Nanobody Variants Against a Bacterial KOW Domain-Containing Protein

Target, a KOW domain-containing protein from Bacteria (possibly one domain of it): MAPGALADSEVEDVLRRVDAAAVEPRPKLVFAVGQKVKIVDGPFRDFTGTVEEFNPERSRVKVSLSIFGRPVPVVLEPVQLEAA
Starting binder, a nanobody (a single-domain antibody fragment): QVQLVESGGGLAQAGGSLRLSCAASGRTSSIVLYAWFRQPPGKEREFVAAGFRSGDGTYYADSVKGRFTISRDNAKNTVYLQMNSLKPEDTAVYYCAAAARKVGSPTEYESYWGQGTQVTVSS

Modelled complex:
Amino acid sequence: MAPGALADSEVEDVLRRVDAAAVEPRPKLVFAVGQKVKIVDGPFRDFTGTVEEFNPERSRVKVSLSIFGRPVPVVLEPVQLEAA
Amino acid sequence: QVQLVESGGGLAQAGGSLRLSCAASGRTSSIVLYAWFRQPPGKEREFVAAGFRSGDGTYYADSVKGRFTISRDNAKNTVYLQMNSLKPEDTAVYYCAAAARKVGSPTEYESYWGQGTQVTVSS
């Protein structure tokens, strides 16, 4: 098979990659109250904390940072968090 | 590795102002976040304000928003708390705190605390 010819599987692979890139990793994330999380984006990156409230309708997660051993309440978006 | 020393506490009248200072020494370049906490009489220590050493953001407890301002002077390794419109319920020991990155561990933090400074607001 000559290298310059495109097979249907190569076209499907390109479309699948485009479709995968077009499917945004949007926050379908669910966080439970009391869940430990790590912040992966924003100025609190690399801090950890505990979920105090989760409002998926407003894309808001209230997180109590644990770094001082006392609650430091911050409001973040689900995409800034991952399960710790 | 980091030492914090508060100053500027004292007596104030309701409606008055005070400015607290917190001088940091030691491995101050490892500090990423400064904070102020307070412990009212007979209560647990509670969050007041936090600010990044970088200047990227500040955060306040609802009870002090609009009245207190955290700031820093990185050249002096000093963080400040400007307290305006003071109320008797602001009476507390105020503590400076800092979060610093651990040596050899870029994702881990240690917390450091000052000794506290008393603020008393009379009506």

Residues in both chains are numbered sequentially along the sequences shown, not by an antibody numbering scheme. The site on the target combines strand residues (Asp46, Phe47, Ser66, Ile67, Arg70, Val72, Val74 and Val75) with loop residues (Gly42, Pro43, Phe44, Phe68 and Gly69). It is largely nonpolar, with prominent aromatic side chains, but it also carries a negative charge at Asp46 and a positive charge at Arg70. The nanobody can meet such a surface with its three variable loops, CDR1, CDR2 and CDR3, and with nearby framework residues.

The structures are computer models, and the effects on binding are estimates drawn from them that no experiment has tested. The starting binder had no reliably modeled placement on the target. It served as the first reference; each variant below was compared with the reference of the moment and replaced it only if predicted to bind better.

1. Tyr109→Met and Ser111→Trp, both in CDR3, on the target: probable impairment. The reference therefore remained the starting binder. Neither the old residues nor the new ones had a placement firm enough for contacts to be read, so the models offer no structural explanation. Missing contacts of this kind mean that the interface is unknown, not that it is known to be empty.

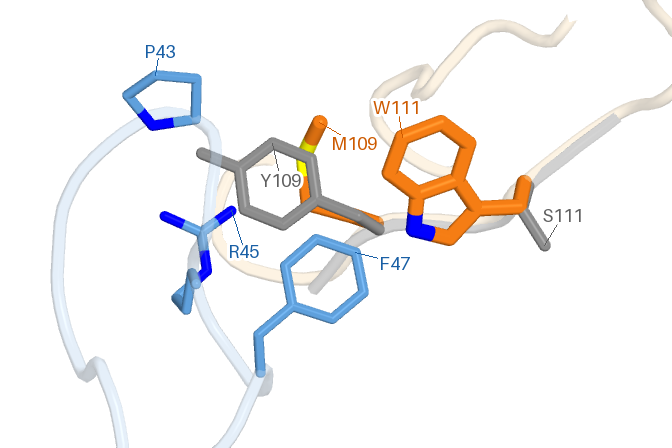
Close-up of Tyr109→Met and Ser111→Trp, with the old side chains in gray, the new ones in orange and target residues Pro43, Arg45 and Phe47 in blue. Throughout, dashed lines are the polar contacts of just the one model drawn; only those that persist from model to model count as bonds in the text.

2. Given Phe52→Met in CDR2 and Ser111→Tyr in CDR3, the model would expect binding that is greatly improved. The variant became the new reference, carrying Met52 and Tyr111. Its placement was now well defined: Met52 lay against the target's Pro43, and Tyr111 against the target's Phe47, Ile67 and Phe68. A likely contribution is the large aromatic ring of Tyr111, which offers a nonpolar surface far more than serine can. The two changes were made together, so their shares cannot be separated.

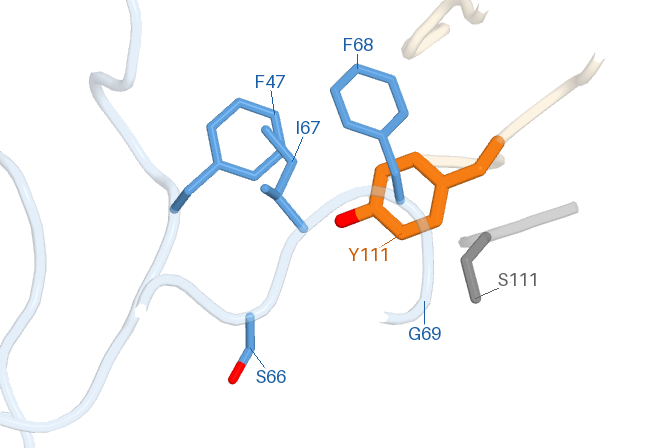
Close-up of Ser111→Tyr with target residues Phe47, Ser66, Ile67, Phe68 and Gly69.

3. Once the Tyr109→Phe, Tyr111→Ile variant is considered, binding of the binder to the target is expected to decrease sharply relative to the running best. The reference was kept. In it, the CDR3 residue Tyr109 hydrogen-bonded to the target's Asp46 and rested against Phe47, while Tyr111 covered Phe47, Ile67 and Phe68. The variant gave no dependable placement. Both changes removed a hydroxyl, and the second also removed an aromatic ring, which may explain the decline.

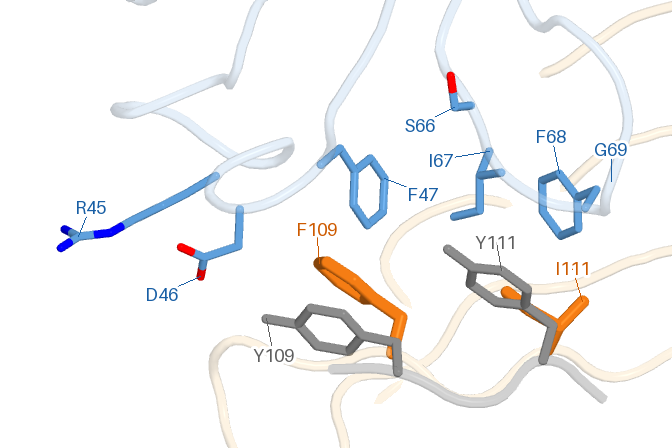
Close-up of Tyr109→Phe and Tyr111→Ile with target residues Arg45, Asp46, Phe47, Ser66, Ile67, Phe68 and Gly69.

4. A change is made to the binder at two neighboring CDR3 positions: Ala97→Ile and Ala98→Leu. The predicted outcome for binding is a steep decline, and the reference stood. There, Ala97 sat against the target's Phe68, and Ala98 made only marginal contact with the same residue. The model could not place the variant with confidence. Both new side chains are much larger than alanine, so crowding near Phe68 is a reasonable inference, though not one the models demonstrate.

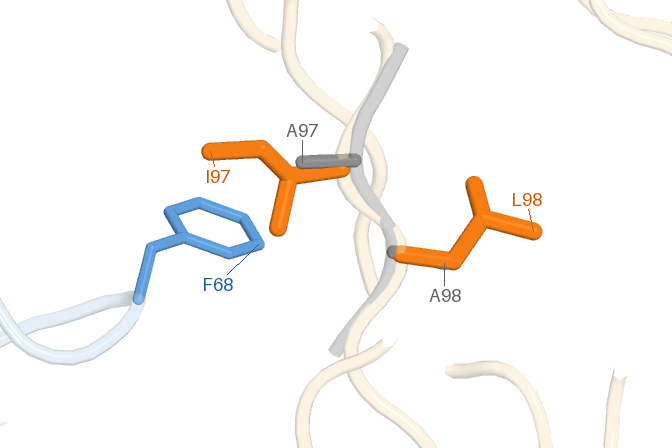
Close-up of Ala97→Ile and Ala98→Leu, laid onto the earlier design's pose, with target residue Phe68.

5. The interface with the target after Ala50→Asp in CDR2 and Pro106→His in CDR3 is, by prediction, much less stable. The reference was retained. Its Ala50 touched the target's Phe44, whereas Pro106 had no lasting contact with the target. No trustworthy placement emerged for the variant. Aspartate would bring a negative charge to a position facing an aromatic ring, a probable disadvantage, but the effect of His106 was not isolated.

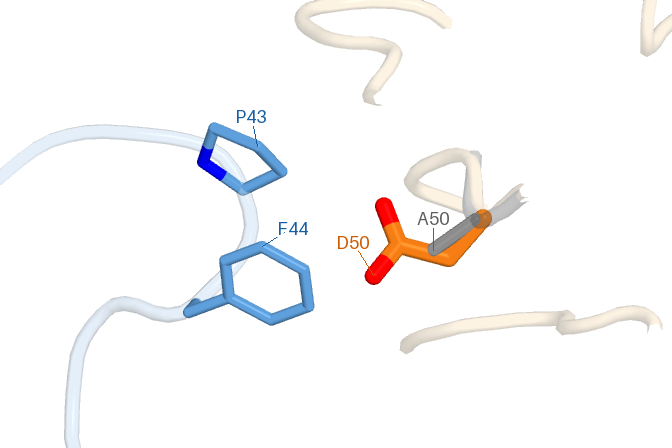
Close-up of Ala50→Asp, laid onto the earlier design's pose, with target residues Pro43 and Phe44.

6. Binding to the target is what is examined for the Met52→Ser, Val103→Pro variant, and the predicted result is a gain over the running best. The new reference carried Ser52, Pro103 and Tyr111. In CDR2, Ser52 kept the contact with the target's Pro43 that Met52 had made. In CDR3, neither Val103 nor Pro103 held a steady contact. Elsewhere, the binder's Val32, Leu33 and Ala99 came to rest against the target's Phe47, while Tyr111 moved off it. The contacts do not show which change brought about this rearrangement.

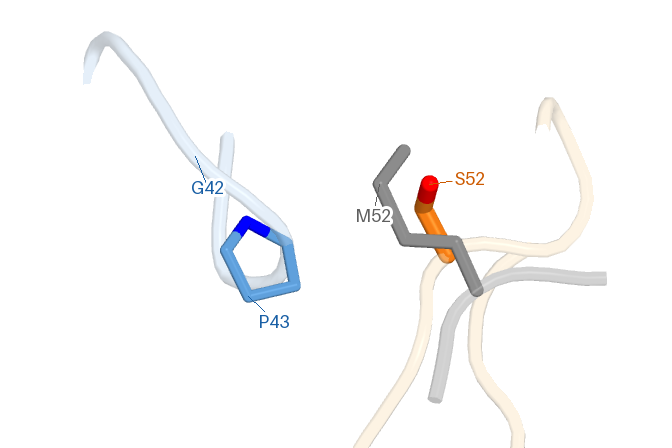
Close-up of Met52→Ser with target residues Gly42 and Pro43.

7. Ala97→Asn and Tyr109→Leu, both in CDR3, on the target: probable severe impairment. The reference was unchanged. In it, Ala97 lay against the target's Phe68 and Tyr109 against Phe47. The variant's position on the target could not be modeled reliably. Asparagine is polar where a small nonpolar residue had met a ring, and leucine lacks tyrosine's aromaticity; either may have contributed.

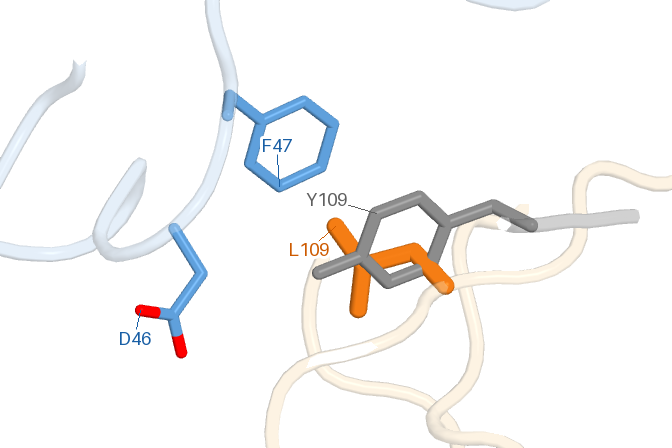
Close-up of Tyr109→Leu with target residues Asp46 and Phe47.

8. Given Ala50→Leu in CDR2 and Ala98→Val in CDR3, the model would expect binding that is greatly diminished. The reference stayed in place. Here the variant did have a readable interface. Leu50 touched the target's Phe44, as Ala50 had, and added Phe68; Val98 made the same slight contact with Phe68 as Ala98. The binder's own Phe47 also gained the target's Pro73. However, Val32 lost the target's Phe47, and Leu33 lost Pro43 and Phe68. The added bulk plausibly displaced these CDR1 contacts.

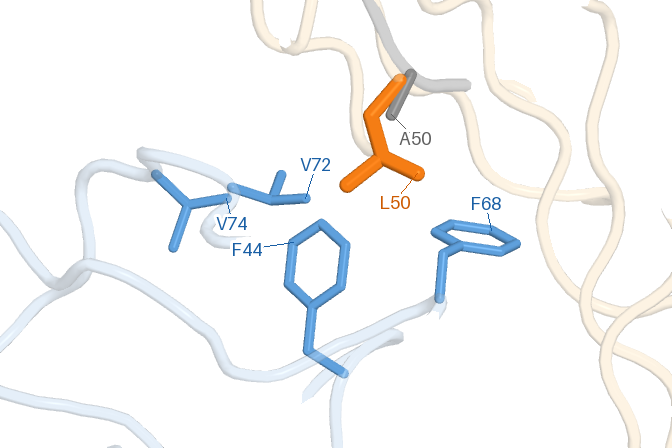
Close-up of Ala50→Leu, with the old binder laid onto the new pose, and target residues Phe44, Phe68, Val72 and Val74.

9. Once the Tyr59→Arg, Ala98→Tyr variant is considered, binding of the binder to the target is expected to fall far below the running best. The reference did not change. Its Tyr59, in CDR2, rested against the target's Phe44 and Val74, and its side chain hydrogen-bonded to the backbone of Val75; Ala98, in CDR3, just grazed Phe68. The variant settled into no clear placement. Arginine's charge is a poor match for the nonpolar pair beside Tyr59, although the much larger Tyr98 could also be responsible.

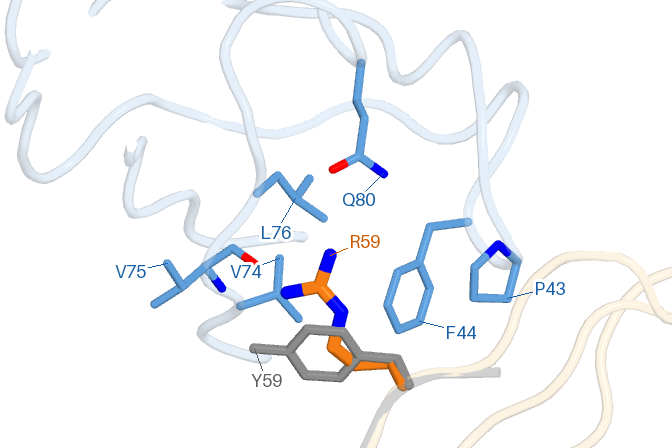
Close-up of Tyr59→Arg, laid onto the earlier design's pose, with target residues Pro43, Phe44, Val74, Val75, Leu76 and Gln80.

10. A change is made to the binder in two loops: Ala50→Ser in CDR2 and Tyr109→Ile in CDR3. The predicted outcome for binding is a large decline, so the reference was carried on. In it, Ala50 met the target's Phe44 and Tyr109 met Phe47. No contacts could be read with confidence for the variant. Serine is more polar than alanine, and isoleucine has no aromatic ring, so both changes may have weakened the match to these phenylalanines.

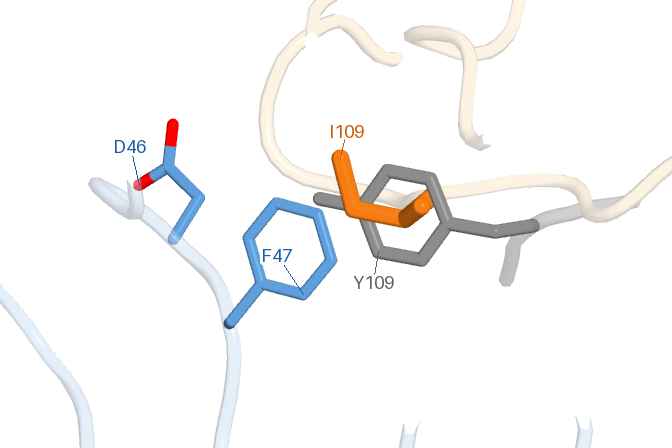
Close-up of Tyr109→Ile with target residues Asp46 and Phe47.

11. The interface with the target after Ser52→Phe and Gly57→Ala, both in CDR2, is, by prediction, far less stable. The reference remained as it was. Its Ser52 lay against the target's Pro43, and Gly57 was at the very edge of contact with the same residue. The model reached no firm placement for the variant. The first change restored the bulky phenylalanine of the starting binder, which may fit poorly here, but Ala57 was not tested separately.

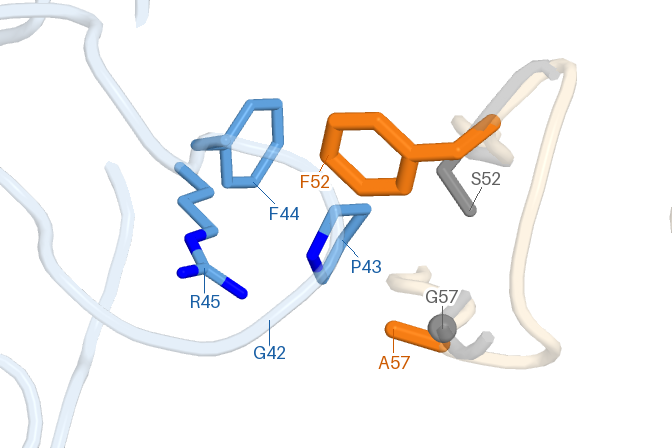
Close-up of Ser52→Phe and Gly57→Ala, laid onto the earlier design's pose, with target residues Gly42, Pro43, Phe44 and Arg45.

12. Binding to the target is what is examined for the Gly55→Ser, Gly57→Ser variant, and the predicted result is a gain over the running best. The new reference added Ser55 and Ser57 to Ser52, Pro103 and Tyr111. Both changes lie in CDR2. Position 55 had no steady contact before or after, whereas Ser57 settled against the target's Gly42 and Pro43, where Gly57 had barely reached Pro43. A small side chain in place of a hydrogen probably supplied that contact, but any indirect effect of Ser55 remains unresolved.

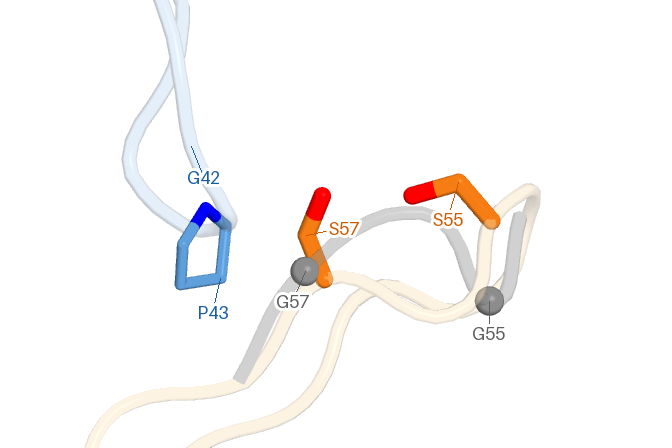
Close-up of Gly55→Ser and Gly57→Ser with target residues Gly42 and Pro43.

13. Leu33→Ala in CDR1 and Lys102→Pro in CDR3 on the target: probable severe impairment. The reference was kept. Its Leu33 reached the target's Pro43, Phe44, Phe47 and Phe68, while Lys102 had no stable contact. The variant could not be placed dependably. Alanine is much smaller than leucine and would leave less nonpolar surface among these residues, a likely but unisolated cause.

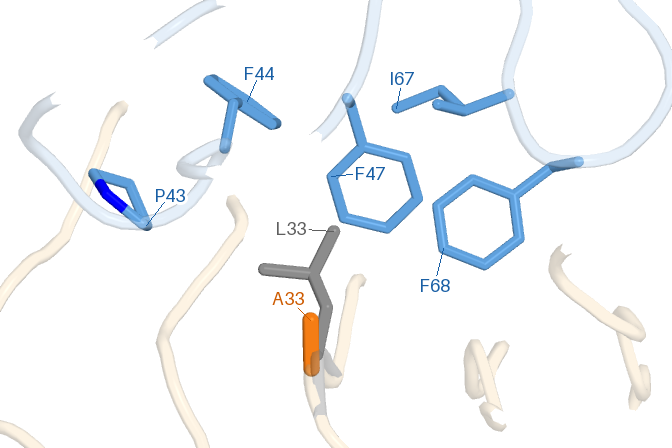
Close-up of Leu33→Ala, laid onto the earlier design's pose, with target residues Pro43, Phe44, Phe47, Ile67 and Phe68.

14. Given Ser57→Ile in CDR2 and Tyr111→Trp in CDR3, the model would expect binding that is greatly diminished. The reference held. Its Ser57 touched the target's Gly42 and Pro43, and its Tyr111 covered Ile67 and Phe68. The variant had no well-determined interface. Both replacements are larger than the residues they displaced, so poor accommodation is possible at either position.

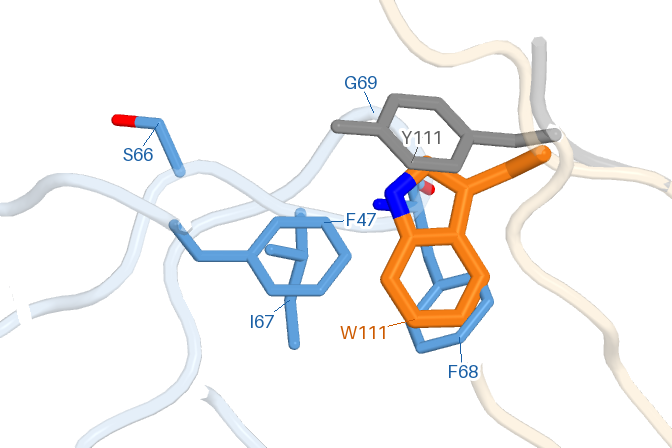
Close-up of Tyr111→Trp, laid onto the earlier design's pose, with target residues Phe47, Ser66, Ile67, Phe68 and Gly69.

15. Once the Tyr59→Leu, Tyr111→Phe variant is considered, binding of the binder to the target is expected to decrease strongly relative to the running best. The reference was again retained. In CDR2, Tyr59 had combined contact with the target's Phe44 and Val74 with a side-chain hydrogen bond to the backbone of Val75; in CDR3, Tyr111 lay against Ile67 and Phe68. The variant's placement was uncertain. Leucine cannot make that hydrogen bond, which is one probable cost; the part played by Phe111 is unknown.

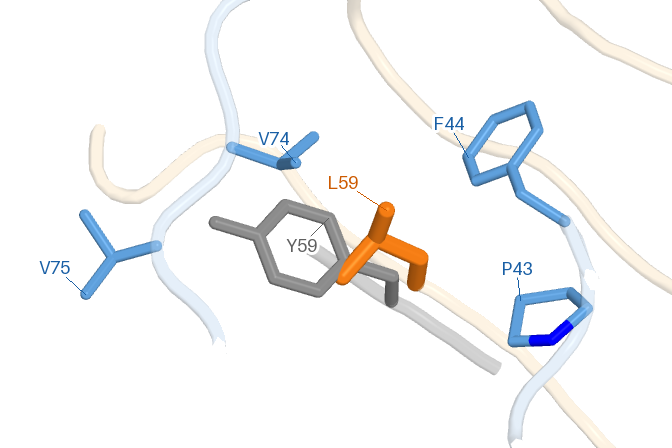
Close-up of Tyr59→Leu with target residues Pro43, Phe44, Val74 and Val75.

16. A change is made to the binder at two CDR3 positions: Ala99→Val and Tyr109→Arg. The predicted outcome for binding is a decline, and the reference was not replaced. Val99 kept Ala99's contacts with the target's Phe47 and Phe68. Arg109 stayed against Phe47 and added a side-chain hydrogen bond to the backbone of Asp46. Yet the binder's Val32 and Leu33 both lost Phe47. The new polar contact apparently did not compensate for that nonpolar loss.

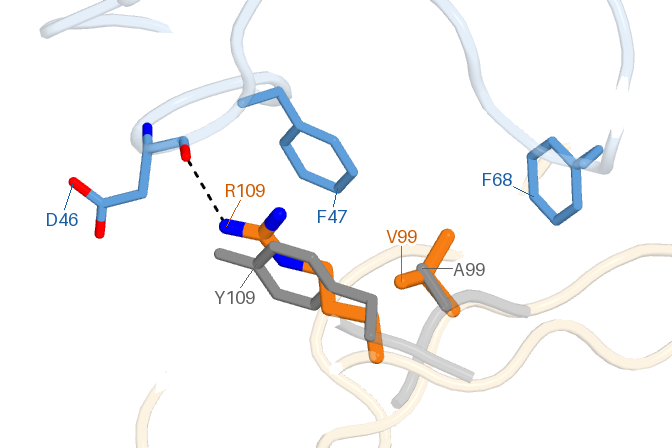
Close-up of Ala99→Val and Tyr109→Arg with target residues Asp46, Phe47 and Phe68.

17. The interface with the target after Tyr59→Trp in CDR2 and Arg101→His in CDR3 is, by prediction, much less stable. The reference continued unchanged. Its Tyr59 contacted Phe44, Val74 and the backbone of Val75 on the target, and its Arg101 formed a salt bridge with Asp46. The variant yielded no secure placement. Histidine is mostly uncharged at neutral pH, so a weakened salt bridge is a plausible factor, alongside the bulkier Trp59.

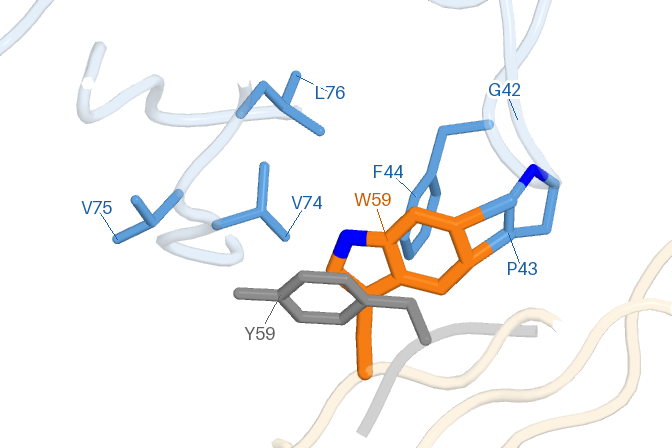
Close-up of Tyr59→Trp with target residues Gly42, Pro43, Phe44, Val74, Val75 and Leu76.

18. Binding to the target is what is examined for the Gly51→Phe, Tyr111→Arg variant, and the predicted result is a heavy loss relative to the running best. The reference stood. In CDR3, Arg111 kept the contacts with the target's Ile67 and Phe68 and added a side-chain hydrogen bond to the backbone of Ile67. In CDR2, Phe51 found no steady partner, although Gly51 had only skirted Pro43. Leu33 gained Ile67 but lost Pro43, the binder's Phe47 lost the target's Phe44, and Ser57 lost Gly42. The bulk of Phe51 may have disturbed its surroundings.

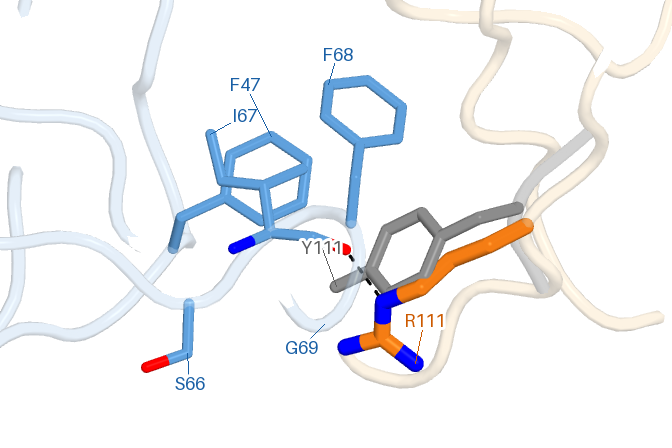
Close-up of Tyr111→Arg with target residues Phe47, Ser66, Ile67, Phe68 and Gly69.

19. Thr58→Asn and Tyr59→Arg, adjacent in CDR2, on the target: probable severe impairment. The reference was left unaltered. Its Thr58 made slight contact with the target's Pro43, and Tyr59 held Phe44, Val74 and the backbone of Val75. The variant had no placement that could be trusted. As before, a charged arginine beside Phe44 and Val74 is a likely liability, though Asn58 changed with it.

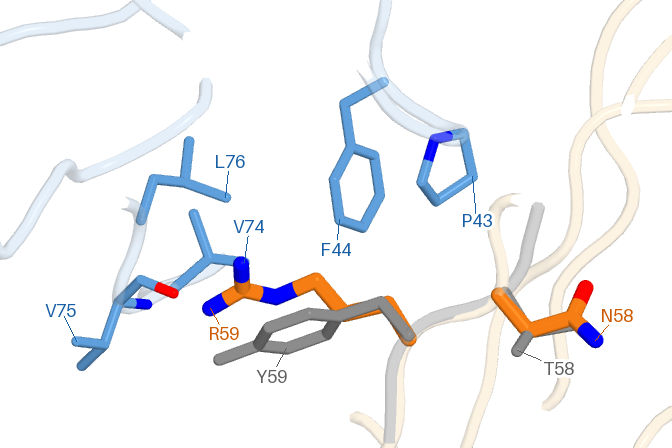
Close-up of Thr58→Asn and Tyr59→Arg, laid onto the earlier design's pose, with target residues Pro43, Phe44, Val74, Val75 and Leu76.

The best design overall was the variant from paragraph 12, which differs from the starting binder by Phe52→Ser, Gly55→Ser, Gly57→Ser, Val103→Pro and Ser111→Tyr. It is predicted to bind far better than the start, through a confidently modeled interface.

Final binder: QVQLVESGGGLAQAGGSLRLSCAASGRTSSIVLYAWFRQPPGKEREFVAAGSRSSDSTYYADSVKGRFTISRDNAKNTVYLQMNSLKPEDTAVYYCAAAARKPGSPTEYEYYWGQGTQVTVSS

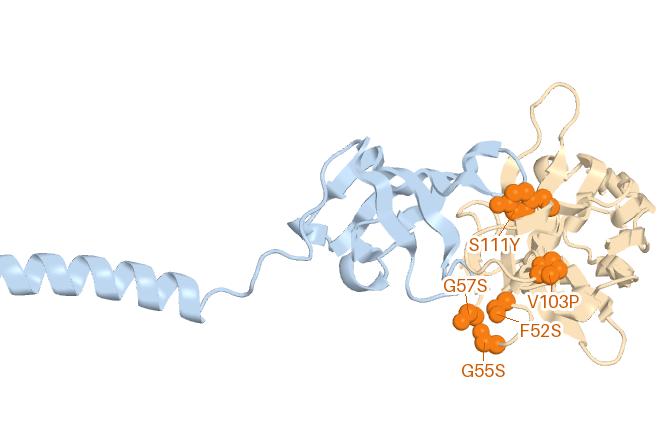
The whole final complex, with the target in pale blue, the binder in pale orange and the side chains that differ from the start shown as orange spheres.

What this target wants from a binder, as far as the predictions show, is a nonpolar and aromatic surface fitted around Phe44, Phe47 and Phe68, with a few well-placed polar contacts. In CDR3, they favor tyrosine at 109 and 111. Every replacement tried from Tyr111, including phenylalanine and tryptophan, was predicted to be worse, but always alongside another change. In CDR2, Tyr59 appears valuable for joining nonpolar contact to a hydrogen bond; arginine, leucine and tryptophan all accompanied large predicted losses.

Small residues seem to suit the closely approached positions. Alanine is favored at 50, 97, 98 and 99, and serine at 52 and 57, where it meets the loop at Gly42 and Pro43. In CDR1, Leu33 supplies a broad nonpolar contact. Arg101 offers a charge opposite to Asp46, although its one replacement was not tested alone. Beyond the loops, the binder's framework Phe37, Phe47 and Trp113 extend the nonpolar contact, while its Arg45 lies close to the target's Arg70, a pairing of like charges that was never varied.

The predictions advise against charge beside Phe44, added bulk at the small positions, and judging a change by its own new contact alone. Several variants gained a local contact while neighboring residues lost theirs, and were still predicted to bind less well.